Design review of a minibinder against a Bifidobacteriaceae XRE family regulator

The target is an XRE family transcriptional regulator from Bifidobacteriaceae, possibly a single domain of the full protein. Its site combines a hydrophobic patch bordered by acidic residues with a helix bearing exposed tyrosines.

Target sequence: MSNLDYNLPEPTKAQLEYARYLSRFQAPRERRTLFARTESDIAAAFREETANHSWNADDLASQAGIDPRFADALLQRGEAPIEAVFSAADALGIDIAALPLSSLGNTR

Starting binder, 87 residues: SDEKIIKVFEKAGLDFAVDIYEYAEKNGYSEERLKKLLRMQVNSMAHRVAPQLFEMGVEKPEEVLTDEIKDKAVDRLLEKAEEKASQ

Predicted starting complex, target first:
């Protein structure tokens, strides 16, 4: 079965116990896993999470410690150096599982 | 043991690590910069790895995911990614 979106299996007992364990020690915010196949996927995910934090692009840049121009490009087009993508993802609580590295912007 | 934890990172992260390795080679990245990228990958993975460690019997997964373990995971991912990319 490759349909993951709406037919997820029931959690195992261990997964439930781990979730209960986490609720004692961490904020209950769900972290998003990103499998980005395109830069549009990156931009969409990052805009959504930035909005969830009530941040604008300058806030994202400040929180991630990245150049404001990279934050703007990231939110508009999903185009930023790979390090900026990771830094912004960390600030937003996004766990990156895949990126379209062949098309991602290359700056030093 | 450390080896069991490192294997979890390897299994979950090798495909992406290969992509990062090939990107770094194509763009002329130094080994230092490549290892930094892989460490960013490992840091990003930690929340996905913790439930597996819990299922394996690790009582407090976040306490075993130390900088030392993560650095070892980076070294393993680099080794395996380089090996796979040269095939």
């Amino acid at each position: 079965m490759s349909n993951l979106d709406y037919n997820l299996p029931e959690p195992t007992k261990a997964q439930l116990e781990y979730a209960r364990y986490l609720s004692r020690f961490q904020a209950p915010r769900e972290r998003r896993t990103l499998f980005a196949r395109t830069e549009s996927d990156i931009a969409a995910a990052f805009r959504e999470e930035t909005a969830n934090h009530s941040w604008n692009a300058d806030d994202l840049a400040s929180q991630a410690g990245i150049d404001p121009r990279f934050a703007d490009a990231l939110l508009q087009r999903g185009e930023a150096p790979i390090e900026a993508v990771f830094s912004a993802a960390d600030a937003l609580g996004i766990d990156i599982a895949a990126l379209p590295l062949s098309s991602l912007g290359n700056t030093r | 043991s450390d080896e069991k934890i490192i294997k979890v990172f390897e299994k979950a992260g090798l495909d992406f690590a290969v992509d990062i390795y090939e990107y770094a080679e194509k763009n002329g990245y130094s080994e230092e910069r490549l290892k930094k990228l892989l460490r960013m990958q490992v840091n990003s993975m930690a929340h996905r790895v913790a439930p597996q460690l819990f299922e394996m019997g690790v009582e407090k997964p976040e306490e075993v995911l130390t900088d030392e373990i993560k650095d070892k995971a980076v070294d393993r991912l680099l080794e395996k990614a380089e090996e796979k990319a040269s095939q």

All structures and outcomes here are computed, and none has been confirmed by experiment.

From the binder's first helix, F16 rests against target F86 and the stretch from I96 to L99, while binder Y23 meets target I82 and L101. The second helix runs from target E83 toward target Y18, and the loop after it reaches target Y21. Every swap is made in the binder, on the best design so far, called the parent sequence.

The R33Y and E55Q variant is set against the parent sequence, and its predicted binding is far inferior. In the parent's second helix, R33 forms a salt bridge with target E83 and E55 lies against target A14. The variant cannot be placed reliably on the target. Losing the charge pair is a plausible cause, though the two swaps are not separated.

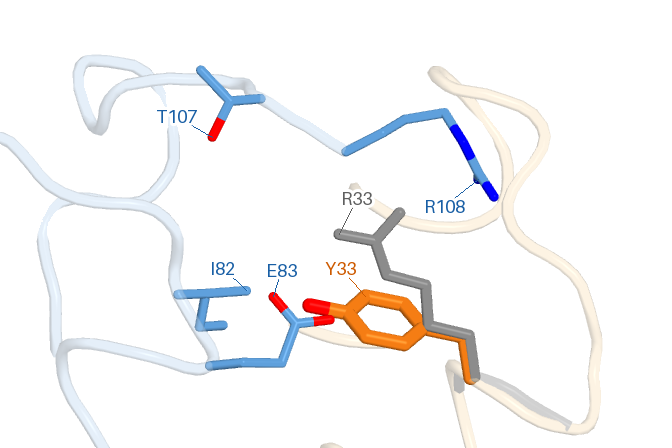
R33Y is overlaid on the parent pose near target I82 and E83, with the old side chain gray, the new one orange and target residues blue. Dashes in these pictures mark polar contacts in a single prediction; some don't hold up in repeat predictions, and the text doesn't count them.

With N27P and L37V, modelled binding worsens sharply. Binder L37 touches target I82 and E83, whereas the shorter valine reaches only I82. Binder position 27 has no stable contact before or after, but proline could distort the end of the first helix.

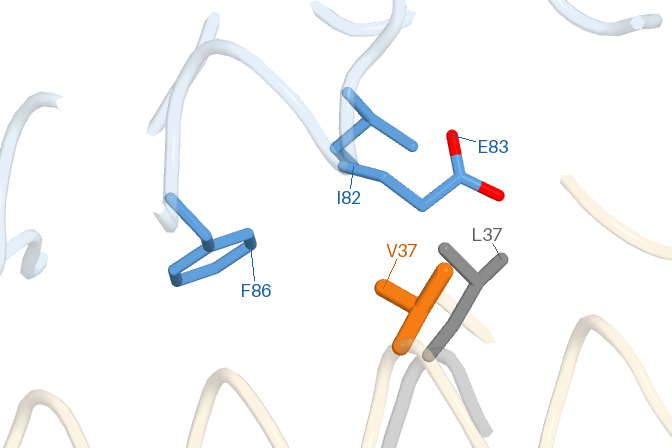
L37V is shown with target I82, E83 and F86.

Y23F with R33D is predicted to be strongly unfavorable for binding, and no dependable complex emerges. Phenylalanine removes the hydroxyl from the ring beside target I82 and L101. Aspartate puts a negative charge where arginine paired with target E83, so repulsion may contribute.

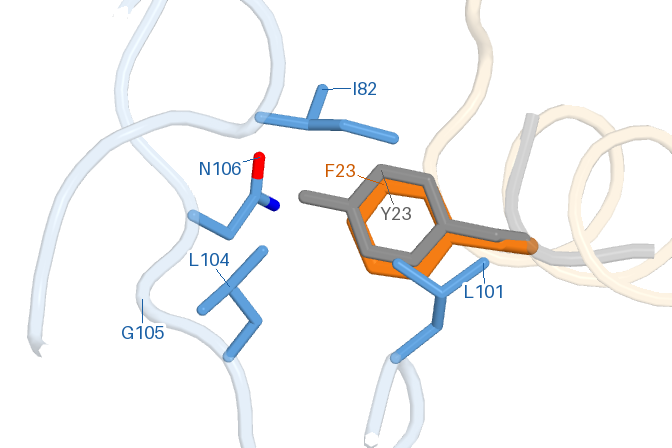
Y23F is overlaid on the parent pose near target I82 and L101.

Compared with the parent sequence, the R33K and M40N variant is indistinguishable in predicted binding and is not kept. Lysine only grazes target E83, and asparagine retains methionine's contact with target F86 but not with E83. Binder Y29 gains a hydrogen bond to target E83, which, along with the preserved positive charge, may compensate.

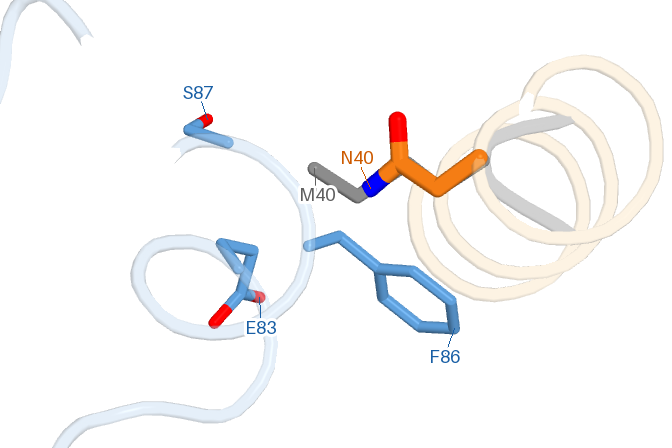
M40N is shown with target E83, F86 and S87.

When the same positions take R33Q and M40V, computed binding worsens greatly and the binder's placement becomes uncertain. Neutral glutamine cannot form the salt bridge to target E83. Valine is shorter than methionine and less suited to a helix, so it may also cover target F86 poorly.

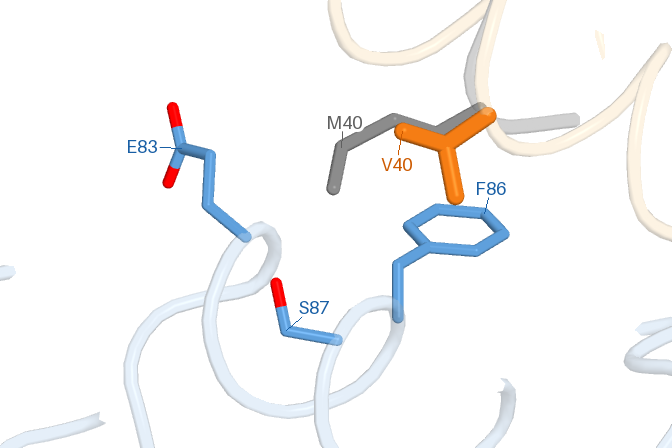
M40V is overlaid on the parent pose near target E83, F86 and S87.

D19N with N27H is predicted to be neutral for binding. In the first helix, position 19 skims target L101 either way, and histidine adds a contact with target T107. That peripheral addition appears to be worth little, and the starting design remains the parent sequence.

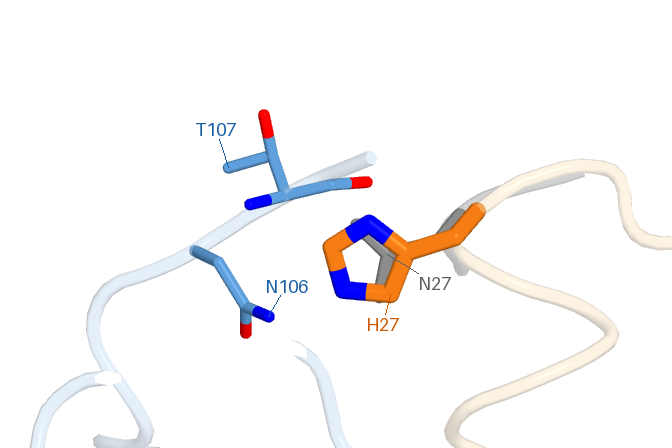
N27H is shown with target N106 and T107.

The K11E, M40R and M45A variant is weighed against the parent sequence, and its predicted binding is superior. Where methionine lay against target E83 and F86, arginine lies along F86 and S87, hydrogen-bonds to S87 and forms a salt bridge with D90. Binder S44 and H47 also settle against target D95. Arginine seems well suited, offering a nonpolar stem to the ring and a charged tip to the acid. Binder positions 11 and 45 make no lasting contact, though they could help indirectly. All three swaps are carried forward.

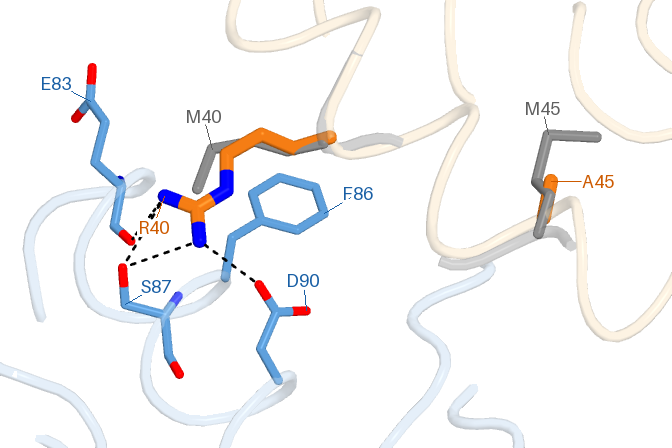
M40R and M45A are shown with target E83, F86, S87 and D90.

With F16Y, L37A and S44A, predicted binding falls steeply, leaving no reliable bound arrangement. Tyrosine brings a hydroxyl to the hydrophobic patch around target F86. The alanines remove most of the side chain covering target I82 and the serine hydroxyl available to the backbone of target I96. Any of these could be costly.

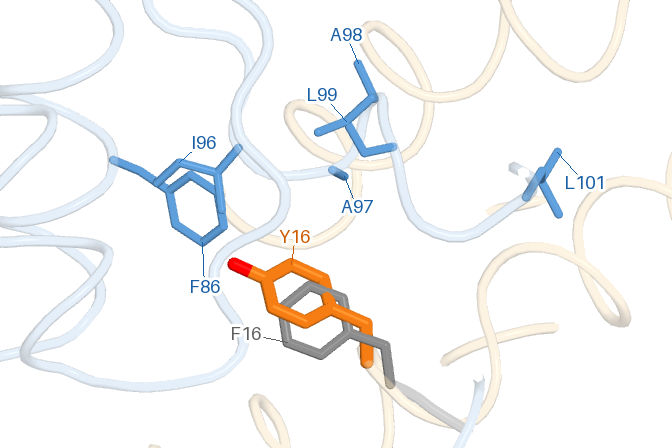
F16Y is shown with target F86 and I96 through L99.

H47A with F54H is unfavorable for modelled binding. Alanine gives up histidine's hydrogen bond to target R31 and its packing against target D95, although binder S44 now hydrogen-bonds to that aspartate. Binder F54 covered target E17, Y18 and Y21, but the smaller, more polar histidine holds none of them steadily. Both losses plausibly matter.

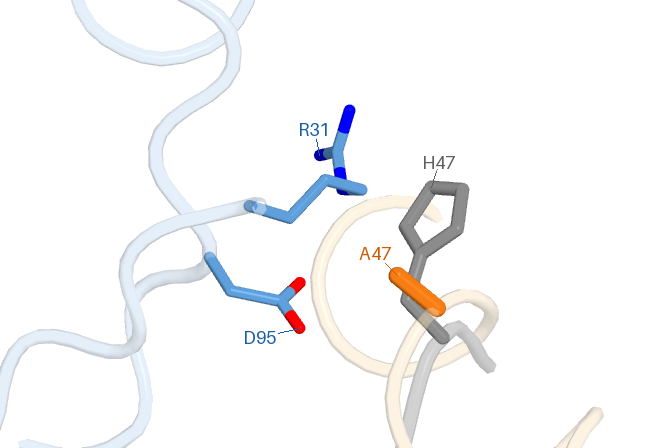
H47A is shown with target R31 and D95.

Set beside the parent sequence, the F16Y, E55K and K60M variant is far inferior in predicted binding. It adds the hydroxyl near target F86 again, reverses a charge beside target A14 and removes one near target Y21. The resulting complex is too uncertain to assign blame.

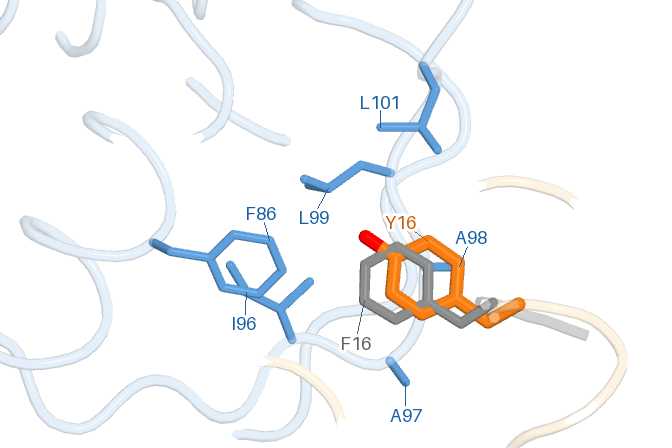
F16Y is drawn among target F86, I96, L99 and L101.

For Y29K, S44Q and F54H, computed binding worsens greatly. Lysine loses the binder loop's contact with target I82, and histidine keeps only target Y18. Glutamine reaches target F86 and adds hydrogen bonds to target D90 and the I94 backbone, but the binder shifts position. The extra polar contacts apparently fail to offset that shift and the lost aromatic packing.

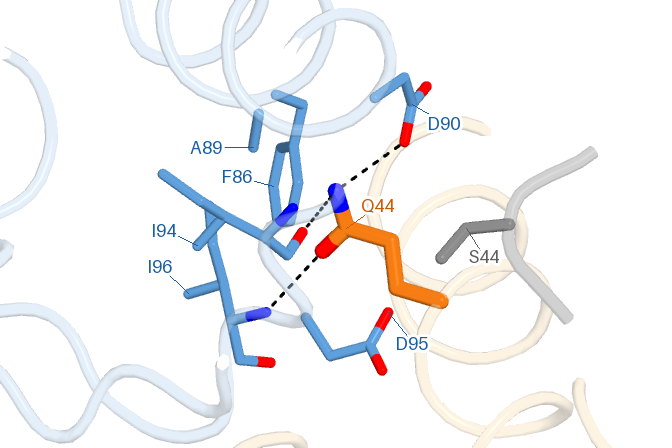
S44Q is shown with target F86, D90, I94, D95 and I96.

Together, F16L, Y23F and L37M are predicted to be highly unfavorable for binding, with no trustworthy placement. All three side chains stay hydrophobic, which suggests that the surface around target I82, F86 and L101 needs particular shapes, or the hydroxyl of binder Y23, as well as nonpolar character.

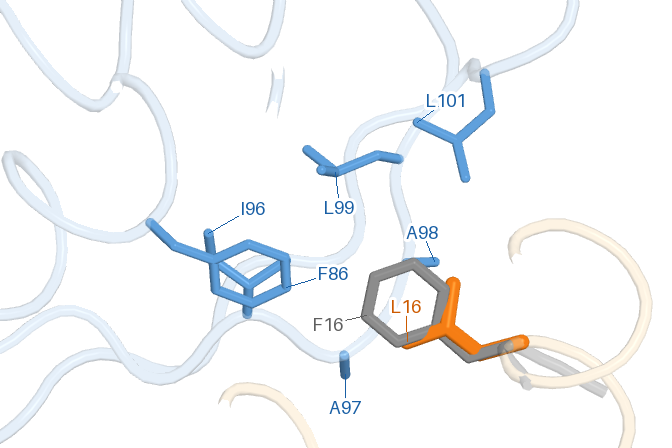
F16L is overlaid on the parent pose near target F86 and I96 through L99.

The F16Y, Y23K and R48K variant is compared with the parent sequence, and its expected binding is far inferior. Besides the hydroxyl at binder position 16, it puts a charge where a ring covered target I82 and L101, and shortens the side chain beside target A97. No convincing complex forms, perhaps because the first helix's contact face becomes too polar.

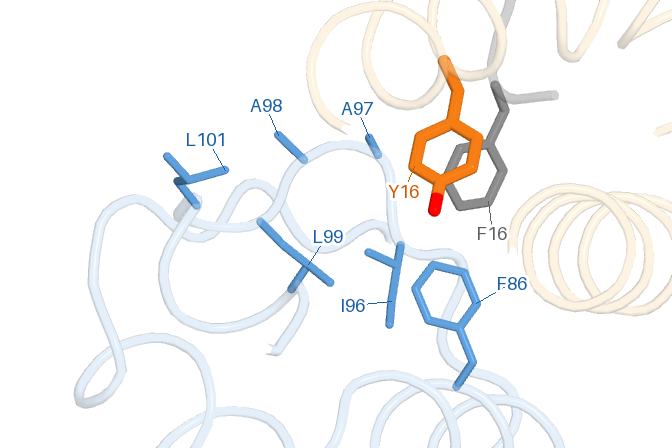
F16Y appears beside target F86, A97, A98 and L99.

With D19N, R40M and H47N, predicted binding worsens. Methionine returns to target E83 and F86, giving up the bonds to S87 and D90. Binder N47 hydrogen-bonds to target D95 instead of R31, and binder N19 remains marginal at target L101. The result supports a role for binder R40 without isolating it.

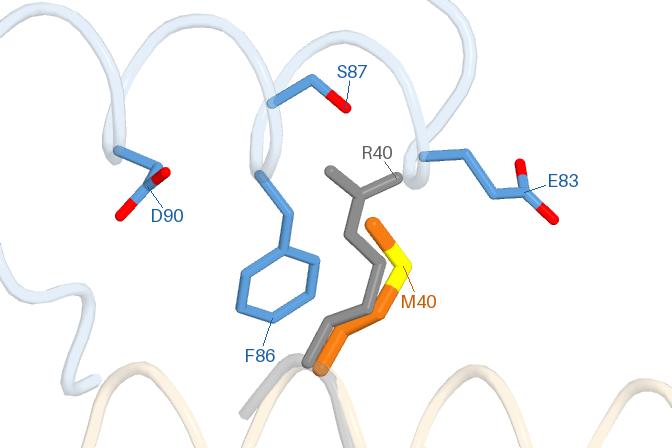
R40M is shown with target E83, F86, S87 and D90.

F16I with E55I is strongly unfavorable for computed binding. Binder I16 still touches target A97, A98 and L99 but misses F86 and I96, while binder I55 leaves target A14 and just brushes Q15. Binder I20 picks up target F86, yet binder S44 loses its bond to the target I96 backbone. Isoleucine seems unable to span the patch as phenylalanine does.

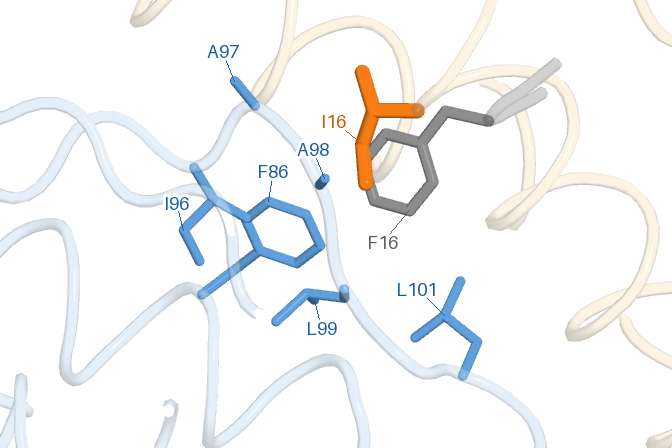
F16I is shown with target F86 and I96 through L99.

Against the parent sequence, the H47N and E62Y variant is superior in predicted binding. Asparagine trades the hydrogen bond to target R31 for one to target D95. In the binder loop, glutamate hardly reached target Y18 and Y21, whereas tyrosine nestles against Y21 and L22 and bonds to Y21 through its own backbone. Binder S44 loses its bond to target I96. Since H47N also appeared in a poorer variant, the loop packing is the likelier source of the gain, though neither swap is tested alone. Both are carried forward.

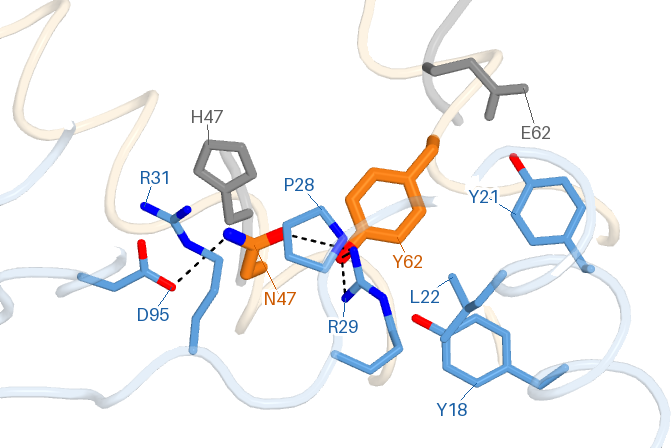
E62Y and H47N are shown with target Y18, Y21, L22, R31 and D95.

With R33L and F54L, modelled binding drops sharply and the binder has no well-defined position. One leucine removes the salt bridge to target E83, and the other replaces the ring resting on target Y18. Nonpolar bulk seems an inadequate substitute in at least one of these places.

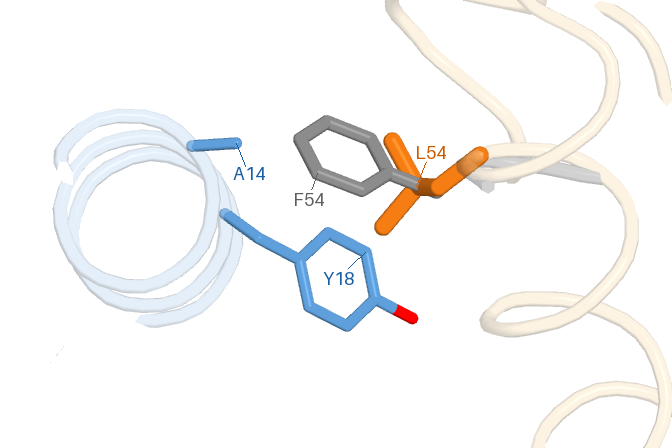
F54L is overlaid on the parent pose near target A14 and Y18.

K26H with Y62I is predicted to be neutral for binding and is not kept. Histidine gives the first helix a new hydrogen bond to the backbone of target G105. Isoleucine preserves the packing and backbone bond with target Y21 and touches F25 instead of L22, while binder E63 gains a salt bridge with target R24. Binder position 62 may therefore not need a ring, although the added contacts could mask a loss.

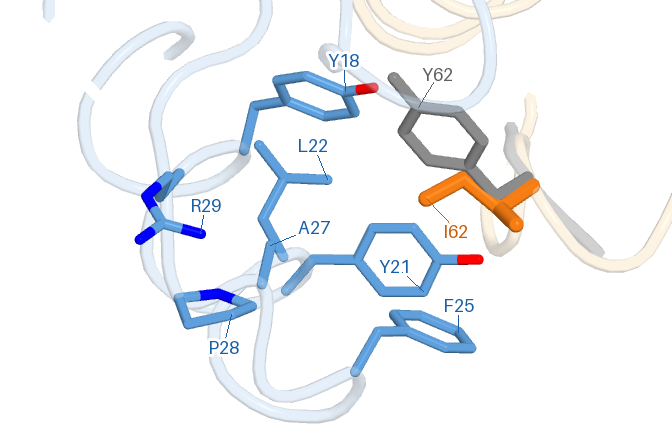
Y62I is shown with target Y21, L22 and F25.

The I20D and R40N variant is set against the parent sequence, and its predicted binding is far inferior, with no credible complex. Asparagine cannot keep the salt bridge to target D90, but it was tolerated earlier in place of methionine, so I20D is also suspect. Binder I20 scarcely meets target L101, and a charge there may instead disturb the binder's own packing.

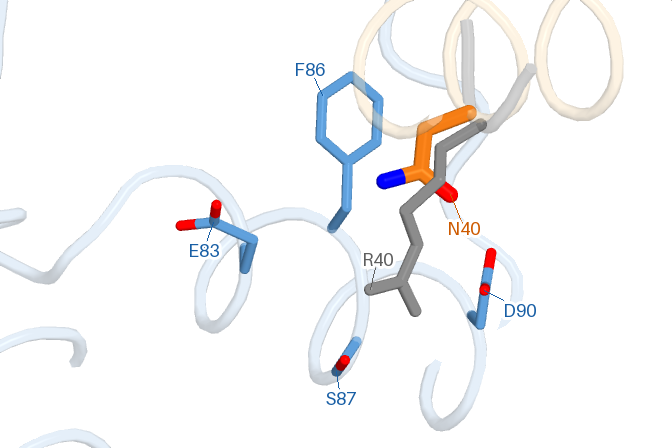
R40N is overlaid on the parent pose near target F86, S87 and D90.

The best design carries K11E, M40R, M45A, H47N and E62Y. Its predicted binding is far better than that of the starting design, and its interface is modelled with confidence.

Final binder: SDEKIIKVFEEAGLDFAVDIYEYAEKNGYSEERLKKLLRRQVNSAANRVAPQLFEMGVEKPYEVLTDEIKDKAVDRLLEKAEEKASQ

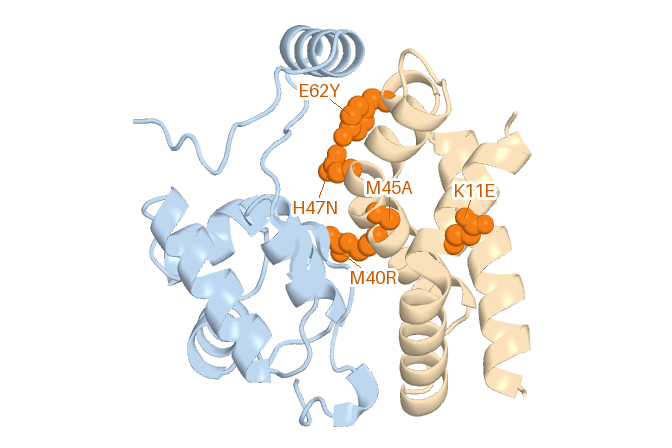
The final complex shows the target in pale blue and the binder in pale orange, with side chains that differ from the start as orange spheres.

The predictions favor a binder that covers the target's hydrophobic patch closely, with binder F16 spanning target F86 and I96 through L99, and binder Y23, Y29 and L37 gathered around target I82. Along the acidic border, they favor a positive side chain at binder position 33 for target E83, arginine at 40 for target S87 and D90, and compact polar residues at 44 and 47 beside target D95. On the tyrosine-bearing helix, they favor binder F54 against target Y18 and a sizeable, largely nonpolar residue at binder position 62 against target Y21.

Because the swaps always come in groups, each preference is an inference. The predictions argue against replacing binder F16 even with similar residues, removing the positive charge at 33, shortening L37, giving up F54 or putting a charge at 20 or 23. New hydrogen bonds do not appear to make up for lost packing.